A nanobody against a DUF2004 protein, one swap at a time

Our target is a DUF2004 domain-containing protein from a Verrucomicrobiaceae bacterium, possibly just one domain of it: MSRKKTEIIRKRTQTALDAIKSAHGTRGDEYGATLFVSHHLQEIPGEYWEEHCKTATPTPAQVLGLLELRSDFDDDDDDFSSFDFTLPGEATDYVLCVTINDDGEVEDISMES

Our binder is a nanobody, which starts out as: QVQLQESGGGLVQPGGSLRLSCAASGFTFSKRIMRWYRQAPGEEREFVAFILRDGDTTNYADSVKGRFTISRDNGKNTLYLQMNSLKPEDTAVYFCVAGLGGGRRSWGQGTQVTVSS

This is the structural model for those sequences.
């Protein structure tokens, strides 16, 4: 992986995580980060949250703070436009997907499978 | 080839009901979040409802909540939208949408719903 591609991925990963945190709870995000948090708080047992957040009842910010990049880019990738995040420990098959346009701006945040 | 084909649209009076169907093929339907969107003339496409893989977890746009019910039959690869208490503002082309991973979505051709006296 070239140094240039690695830097693009790092920058866009942080752009995506920042956008996720800013979008949560907003009207335009009811089916993205907001859904991801509410769904998983309802479906994942408190034991998981106690282990990863030190509380069985984490805040949305604590849940989003656990997100890890799941997307796998290889040497042939030139299009760093889709970034999938999920919870550690394979707690869910769902991902929070962020799409980024050619200008480096976030286009969409959605819960996907 | 991913294929999504909607059916069940038509002309109906205010207060009426319609049931839309979407036949899906070319992907593993049971593993995908499915959605309905709609588009009125001159407007952007608007989210209507989604249903998760389990068939029990659903959500709706505020404008249709309590009137529309999304459902799926994973054995028949079919998505449904039951629309009750229809209003003129529900007039639109309704699209079945499948998430395909990597931020990509496949859209059906759409089915027209017209609510008019």
């Amino acid at each position: 992986m070239s140094r240039k591609k690695t830097e693009i991925i790092r920058k866009r990963t942080q752009t995506a995580l920042d956008a996720i945190k800013s979008a949560h709870g907003t009207r335009g995000d009811e089916y993205g980060a907001t859904l991801f948090v509410s769904h998983h708080l309802q479906e994942i047992p408190g034991e998981y949250w106690e282990e990863h957040c030190k509380t069985a009842t984490p805040t949305p910010a604590q849940v989003l703070g656990l997100l890890e990049l799941r997307s796998d880019f290889d040497d042939d990738d030139d299009d760093f436009s889709s970034f999938d995040f999920t919870l550690p420990g394979e707690a869910t098959d769902y991902v929070l997907c962020v799409t980024i346009n050619d200008d480096g701006e976030v286009e969409d945040i959605s819960m996907e499978s | 080839q991913v294929q999504l084909q909607e059916s069940g649209g038509g002309l109906v009076q205010p207060g009426g009901s319609l049931r839309l169907s979407c036949a899906a093929s070319g992907f593993t339907f049971s593993k995908r979040i499915m959605r309905w969107y709609r588009q009125a003339p001159g407007e952007e496409r608007e989210f209507v409802a989604f249903i998760l893989r389990d068939g029990d977890t659903t959500n709706y746009a505020d404008s249709v909540k309590g009137r529309f019910t999304i459902s799926r039959d994973n054995g028949k690869n079919t998505l449904y939208l039951q629309m009750n208490s229809l209003k003129p503002e529900d007039t639109a082309v309704y699209f079945c949408v499948a998430g395909l991973g990597g931020g990509r979505r496949s859209w059906g051709q759409g089915t027209q719903v017209t609510v008019s006296s």

The site on the target takes in Leu35 and His39 on helix, and Ser82, Asp84, Cys97, Thr99, Ser110, Met111 and Glu112 on strands. Loops add Tyr31, Asp72, Asp78, Asp93, Tyr94 and Ser113. So we have a mix of greasy, polar and acidic side chains.

Every structure here is computed, and every binding effect is predicted by scoring those models, with nothing measured. Numbering is sequential along each chain, rather than by an antibody scheme. We compare each variant with the current lead, which for now is the starting design.

We begin with L52N, in the binder's CDR2. The starting design has no reliable placement on the target, so we can't say what Leu52 touches. Computed binding goes down. The variant's position is uncertain too, but perhaps a polar amide is a poor substitute for a greasy side chain.

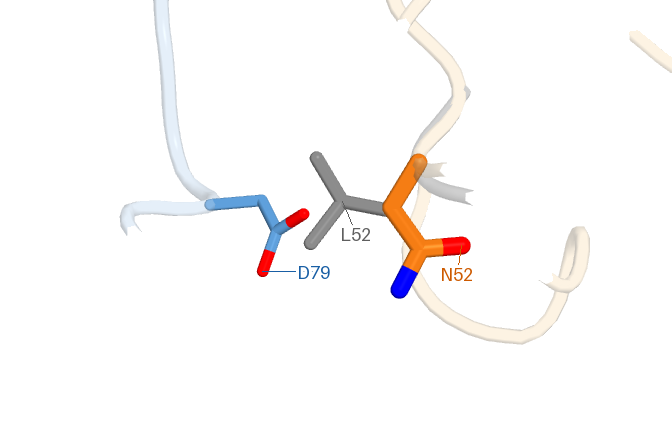
L52N near target Asp79, with the old binder laid onto the new pose, the old side chain gray, the new one orange and the target's residues blue. In every panel, a dashed line is a polar contact in that particular model; some don't hold up in repeat predictions, and the text doesn't count them.

F50Y adds a hydroxyl to a CDR2 ring whose partners are likewise unknown. Computed binding stays about level, and we keep the current lead. The pose remains unsettled, so we can only infer that a similar ring is tolerated.

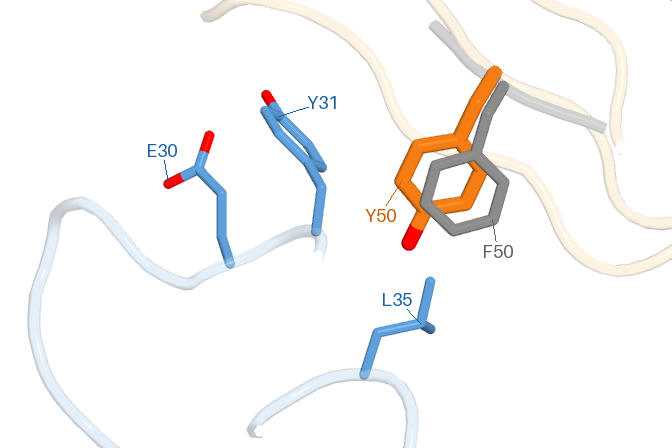
F50Y with target Glu30, Tyr31 and Leu35.

L52P replaces the CDR2 leucine with proline. This is predicted to diminish binding. We have no trustworthy contacts, though proline restricts the backbone and might distort the loop.

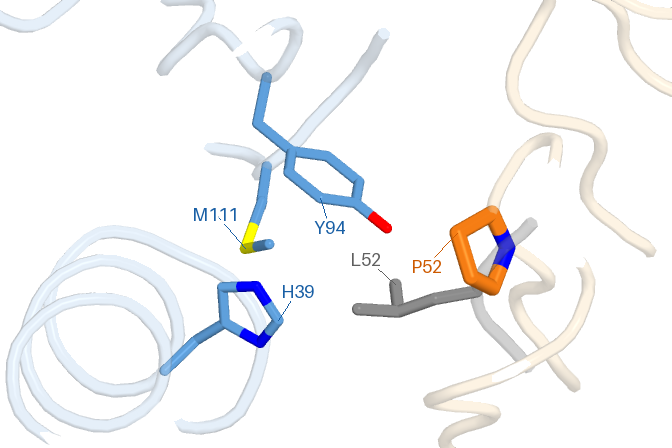
L52P with target His39, Tyr94 and Met111.

Over in CDR1, I33Y trades a branched aliphatic side chain for a large aromatic one. The variant is inferior by the score. Bulk may be the trouble, but without a dependable pose that is a guess.

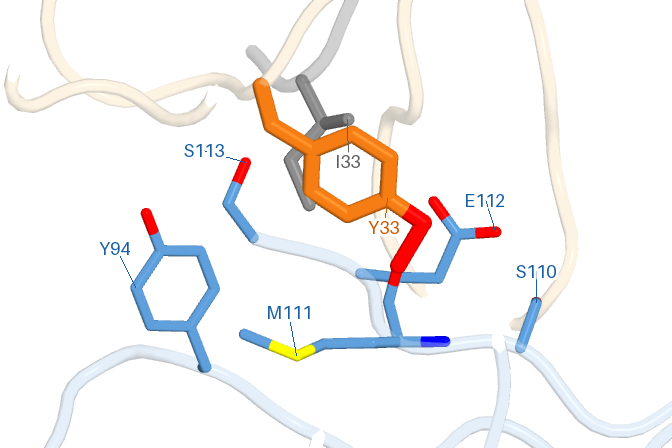
I33Y with target Tyr94 and Ser110 through Ser113.

L52I keeps the size and greasiness of Leu52 and moves its branch point. Computed binding goes down, with the pose still unresolved. Since asparagine, proline and isoleucine all fall short, leucine's particular shape seems to matter.

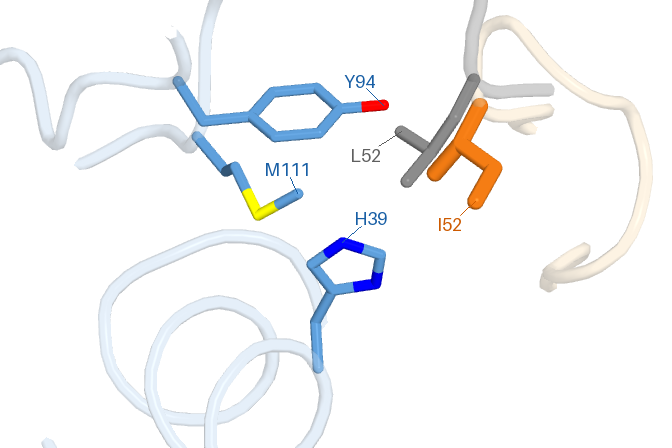
L52I with target His39, Tyr94 and Met111.

In CDR3, G102T gives a flexible glycine a small, branched side chain. Predicted binding hardly moves, and the swap isn't kept. There is no firm placement to interpret.

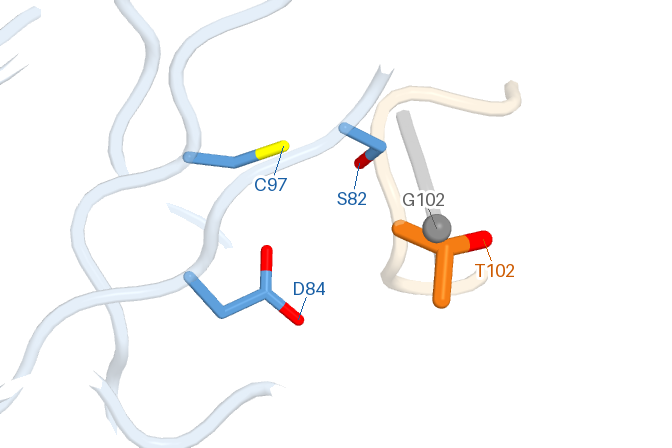
G102T with target Ser82, Asp84 and Cys97.

R35T shortens a CDR1 side chain and removes its positive charge. By the score it is roughly a tie, so Arg35 stays. Neither version settles convincingly on the target.

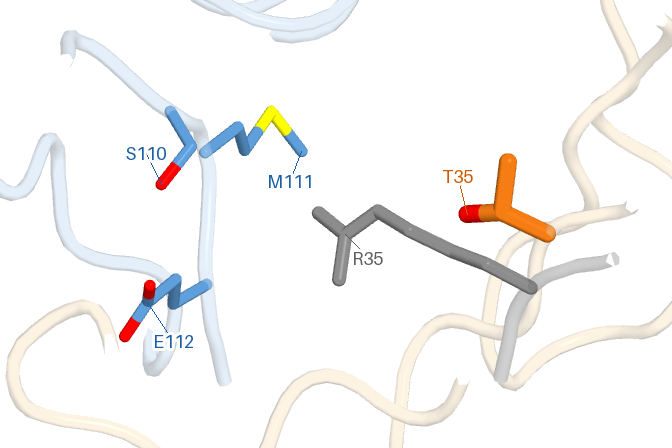
R35T with target Ser110, Met111 and Glu112.

I33S makes the CDR1 isoleucine small and polar. The swap is predicted to diminish binding, again with no clear pose. Taken with the tyrosine result, it suggests a preference for a medium-sized hydrophobic residue.

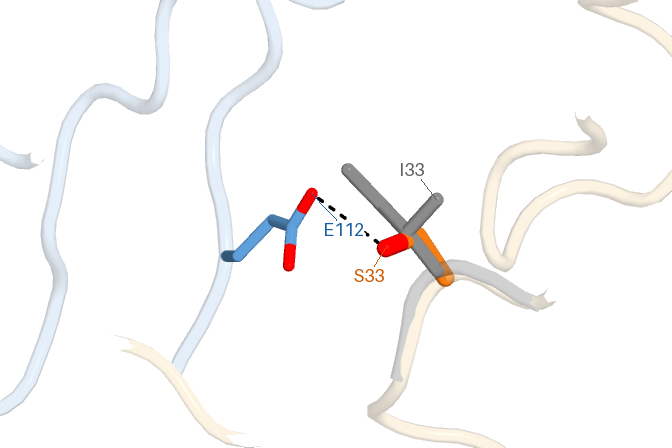
I33S near target Glu112, with the old binder laid onto the new pose.

N59R puts a long, positive side chain in place of a CDR2 asparagine whose contacts we can't assign. Computed binding goes up sharply, and this becomes the current lead. We now have a credible pose, in which Arg59 rests against target Tyr31. Arginine's flat guanidinium group and long stem both suit an aromatic ring, and that pairing may help fix the nanobody in place.

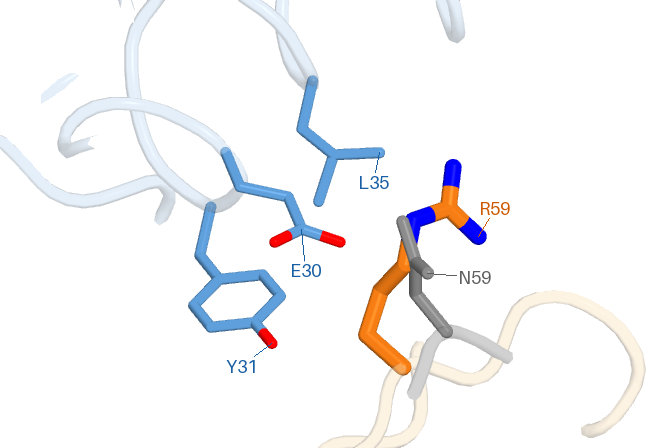
N59R with target Glu30, Tyr31 and Leu35.

With Arg59 carried forward, we come to G99T in CDR3, where the glycine only grazes target Glu112 and Ser113. The variant is inferior by the score. Yet Thr99 hydrogen-bonds to Glu112 and lies against it, and binder Phe50 picks up target Tyr31. These added contacts don't explain the loss. Possibly the loop needs glycine's flexibility.

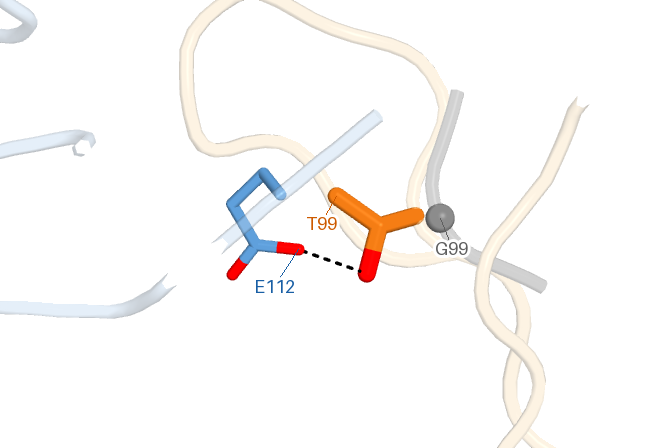
G99T with target Glu112.

F50E puts an acid in CDR2, where Phe50 leans on target Leu35. Computed binding goes down steeply, and the pose becomes unreliable. A carboxylate is probably a poor neighbor for leucine, whereas the earlier, tolerated tyrosine kept the ring.

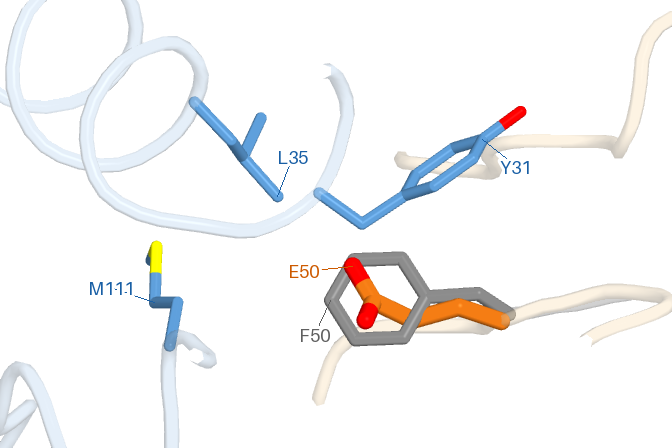
F50E with target Tyr31, Leu35 and Met111.

Now consider R35Y. In the current lead, this CDR1 arginine forms a salt bridge with target Glu112 and a hydrogen bond to the backbone of target Met111. The swap is predicted to diminish binding greatly, and the nanobody loses its defined placement. Tyrosine cannot supply the charge, and its ring may fit badly. Threonine also lacked the charge and made little difference, but in a design that perhaps had no stable salt bridge to lose.

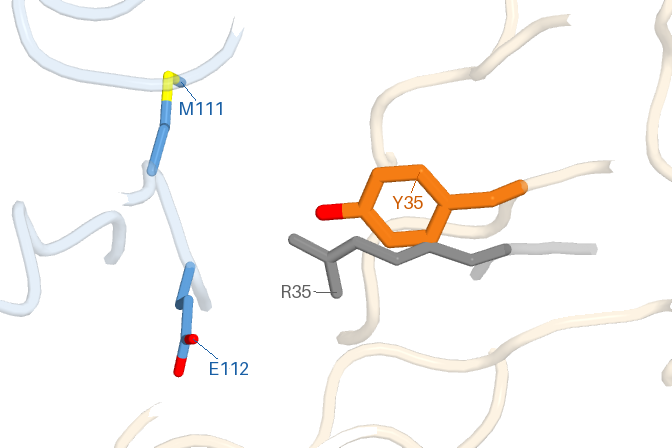
R35Y with target Met111 and Glu112.

I33Q changes a CDR1 residue that nestles among target Tyr94, Met111, Glu112 and Ser113, with its backbone hydrogen-bonded to Ser113. This variant is far inferior by the score, and no convincing pose survives. Glutamine likely brings a polar group into a snug, partly greasy spot. Tyrosine, serine and glutamine all point toward a need for compact hydrophobic packing.

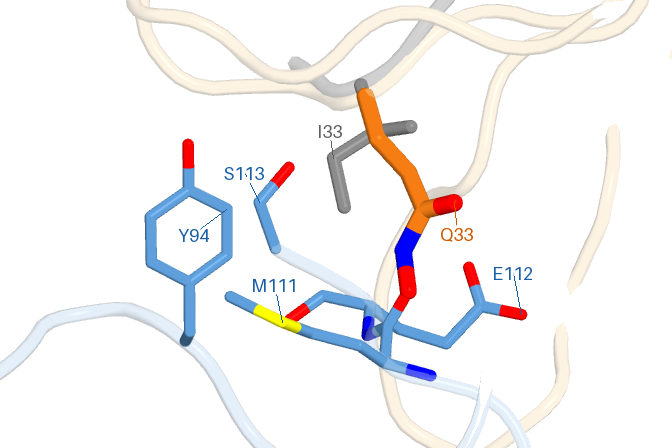
I33Q with target Tyr94, Met111, Glu112 and Ser113.

G102R takes us back to CDR3, where the glycine's backbone hydrogen-bonds to target Ser82. It is predicted to boost binding, and joins Arg59 in the current lead. Arg102 keeps that bond and adds one to the backbone of target Asp72, while the backbone of binder Gly103 also bonds to Ser82. Reach and positive charge probably help in this acidic region. Threonine offered neither, though it was tried in a different background.

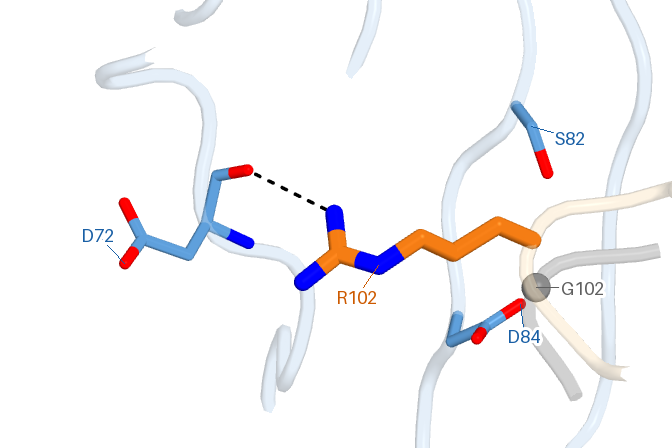
G102R with target Asp72, Ser82 and Asp84.

Further along CDR3, R105N replaces an arginine that forms a salt bridge with target Glu112. Computed binding goes down. Asn105 finds no lasting partner, and binder Arg35 loses its own bridge to Glu112. The backbone of binder Gly103 switches from target Ser82 to Glu112. It looks as though Arg105 supports a wider network around that glutamate.

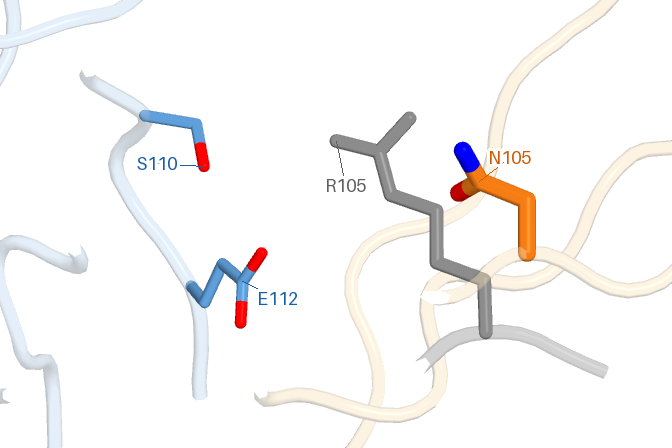
R105N with target Ser110 and Glu112.

T57I makes a CDR2 residue greasier, at a spot where threonine just brushes target Leu35 and His39. The result is inferior by the score. Ile57 does sit against His39, so the contacts give no clear reason. A small polar residue may simply suit this position better.

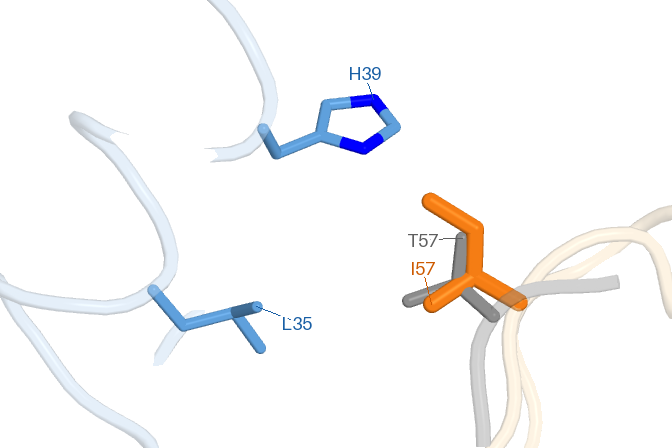
T57I with target Leu35 and His39.

Also in CDR2 is R53L. Arg53 forms a salt bridge with target Asp93, lies against target Tyr94 and Ser113, and hydrogen-bonds to Tyr94 through its backbone. Computed binding goes up by a large margin, making this the current lead. Leu53 gives up the salt bridge but keeps the packing and the backbone bond. Elsewhere, binder Phe50 gains contact with target Tyr31, and binder Ile33 stops packing against Ser113. Perhaps leucine covers the Tyr94 ring without the cost of immobilizing and desolvating a long, charged side chain.

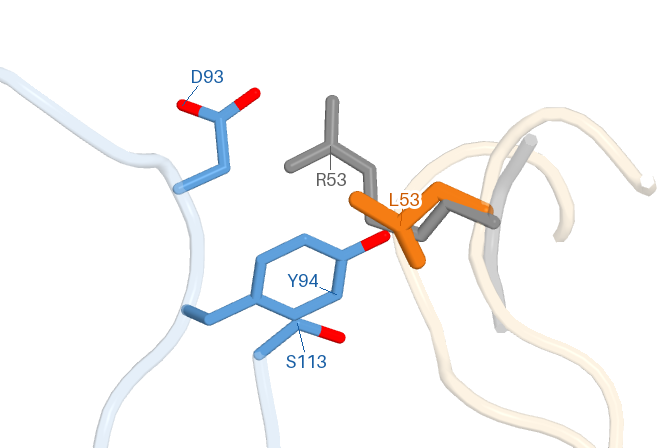
R53L with target Asp93, Tyr94 and Ser113.

The best design overall therefore carries N59R, G102R and R53L: QVQLQESGGGLVQPGGSLRLSCAASGFTFSKRIMRWYRQAPGEEREFVAFILLDGDTTRYADSVKGRFTISRDNGKNTLYLQMNSLKPEDTAVYFCVAGLGRGRRSWGQGTQVTVSS

It is far superior to the start by the score, and its interface is predicted with confidence.

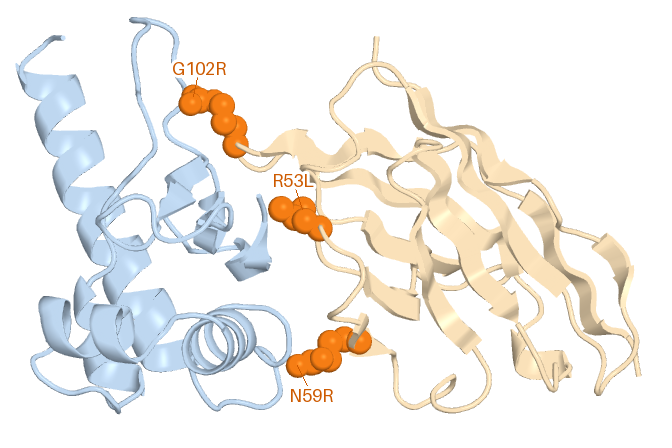
The whole final complex, with the target pale blue, the binder pale orange and the side chains changed by R53L, N59R and G102R as orange spheres.

So what does this target want from a binder? The predictions favor a hydrophobic center, with binder Ile33, Leu52 and Leu53 gathered around target Tyr94, and the first two also covering Met111. Beside it, binder Phe47, Phe50 and Arg59 meet target Tyr31, with the ring at position 50 also reaching Leu35. Hydrogen bonds involving the backbone tie CDR1 to target Ser113 and CDR3 to target Ser82.

They also favor arginine at particular acids: binder Arg35 and Arg105 at target Glu112, and binder Arg102, which in the final model forms a salt bridge with target Asp78. At position 53, though, they prefer leucine's packing to a salt bridge.

They argue against polar or bulky residues at binder position 33, reshaping Leu52, an acid at 50, and removing the arginines once they engage Glu112. They also favor keeping Gly99 and Thr57, where larger side chains make more contact and still lower computed binding.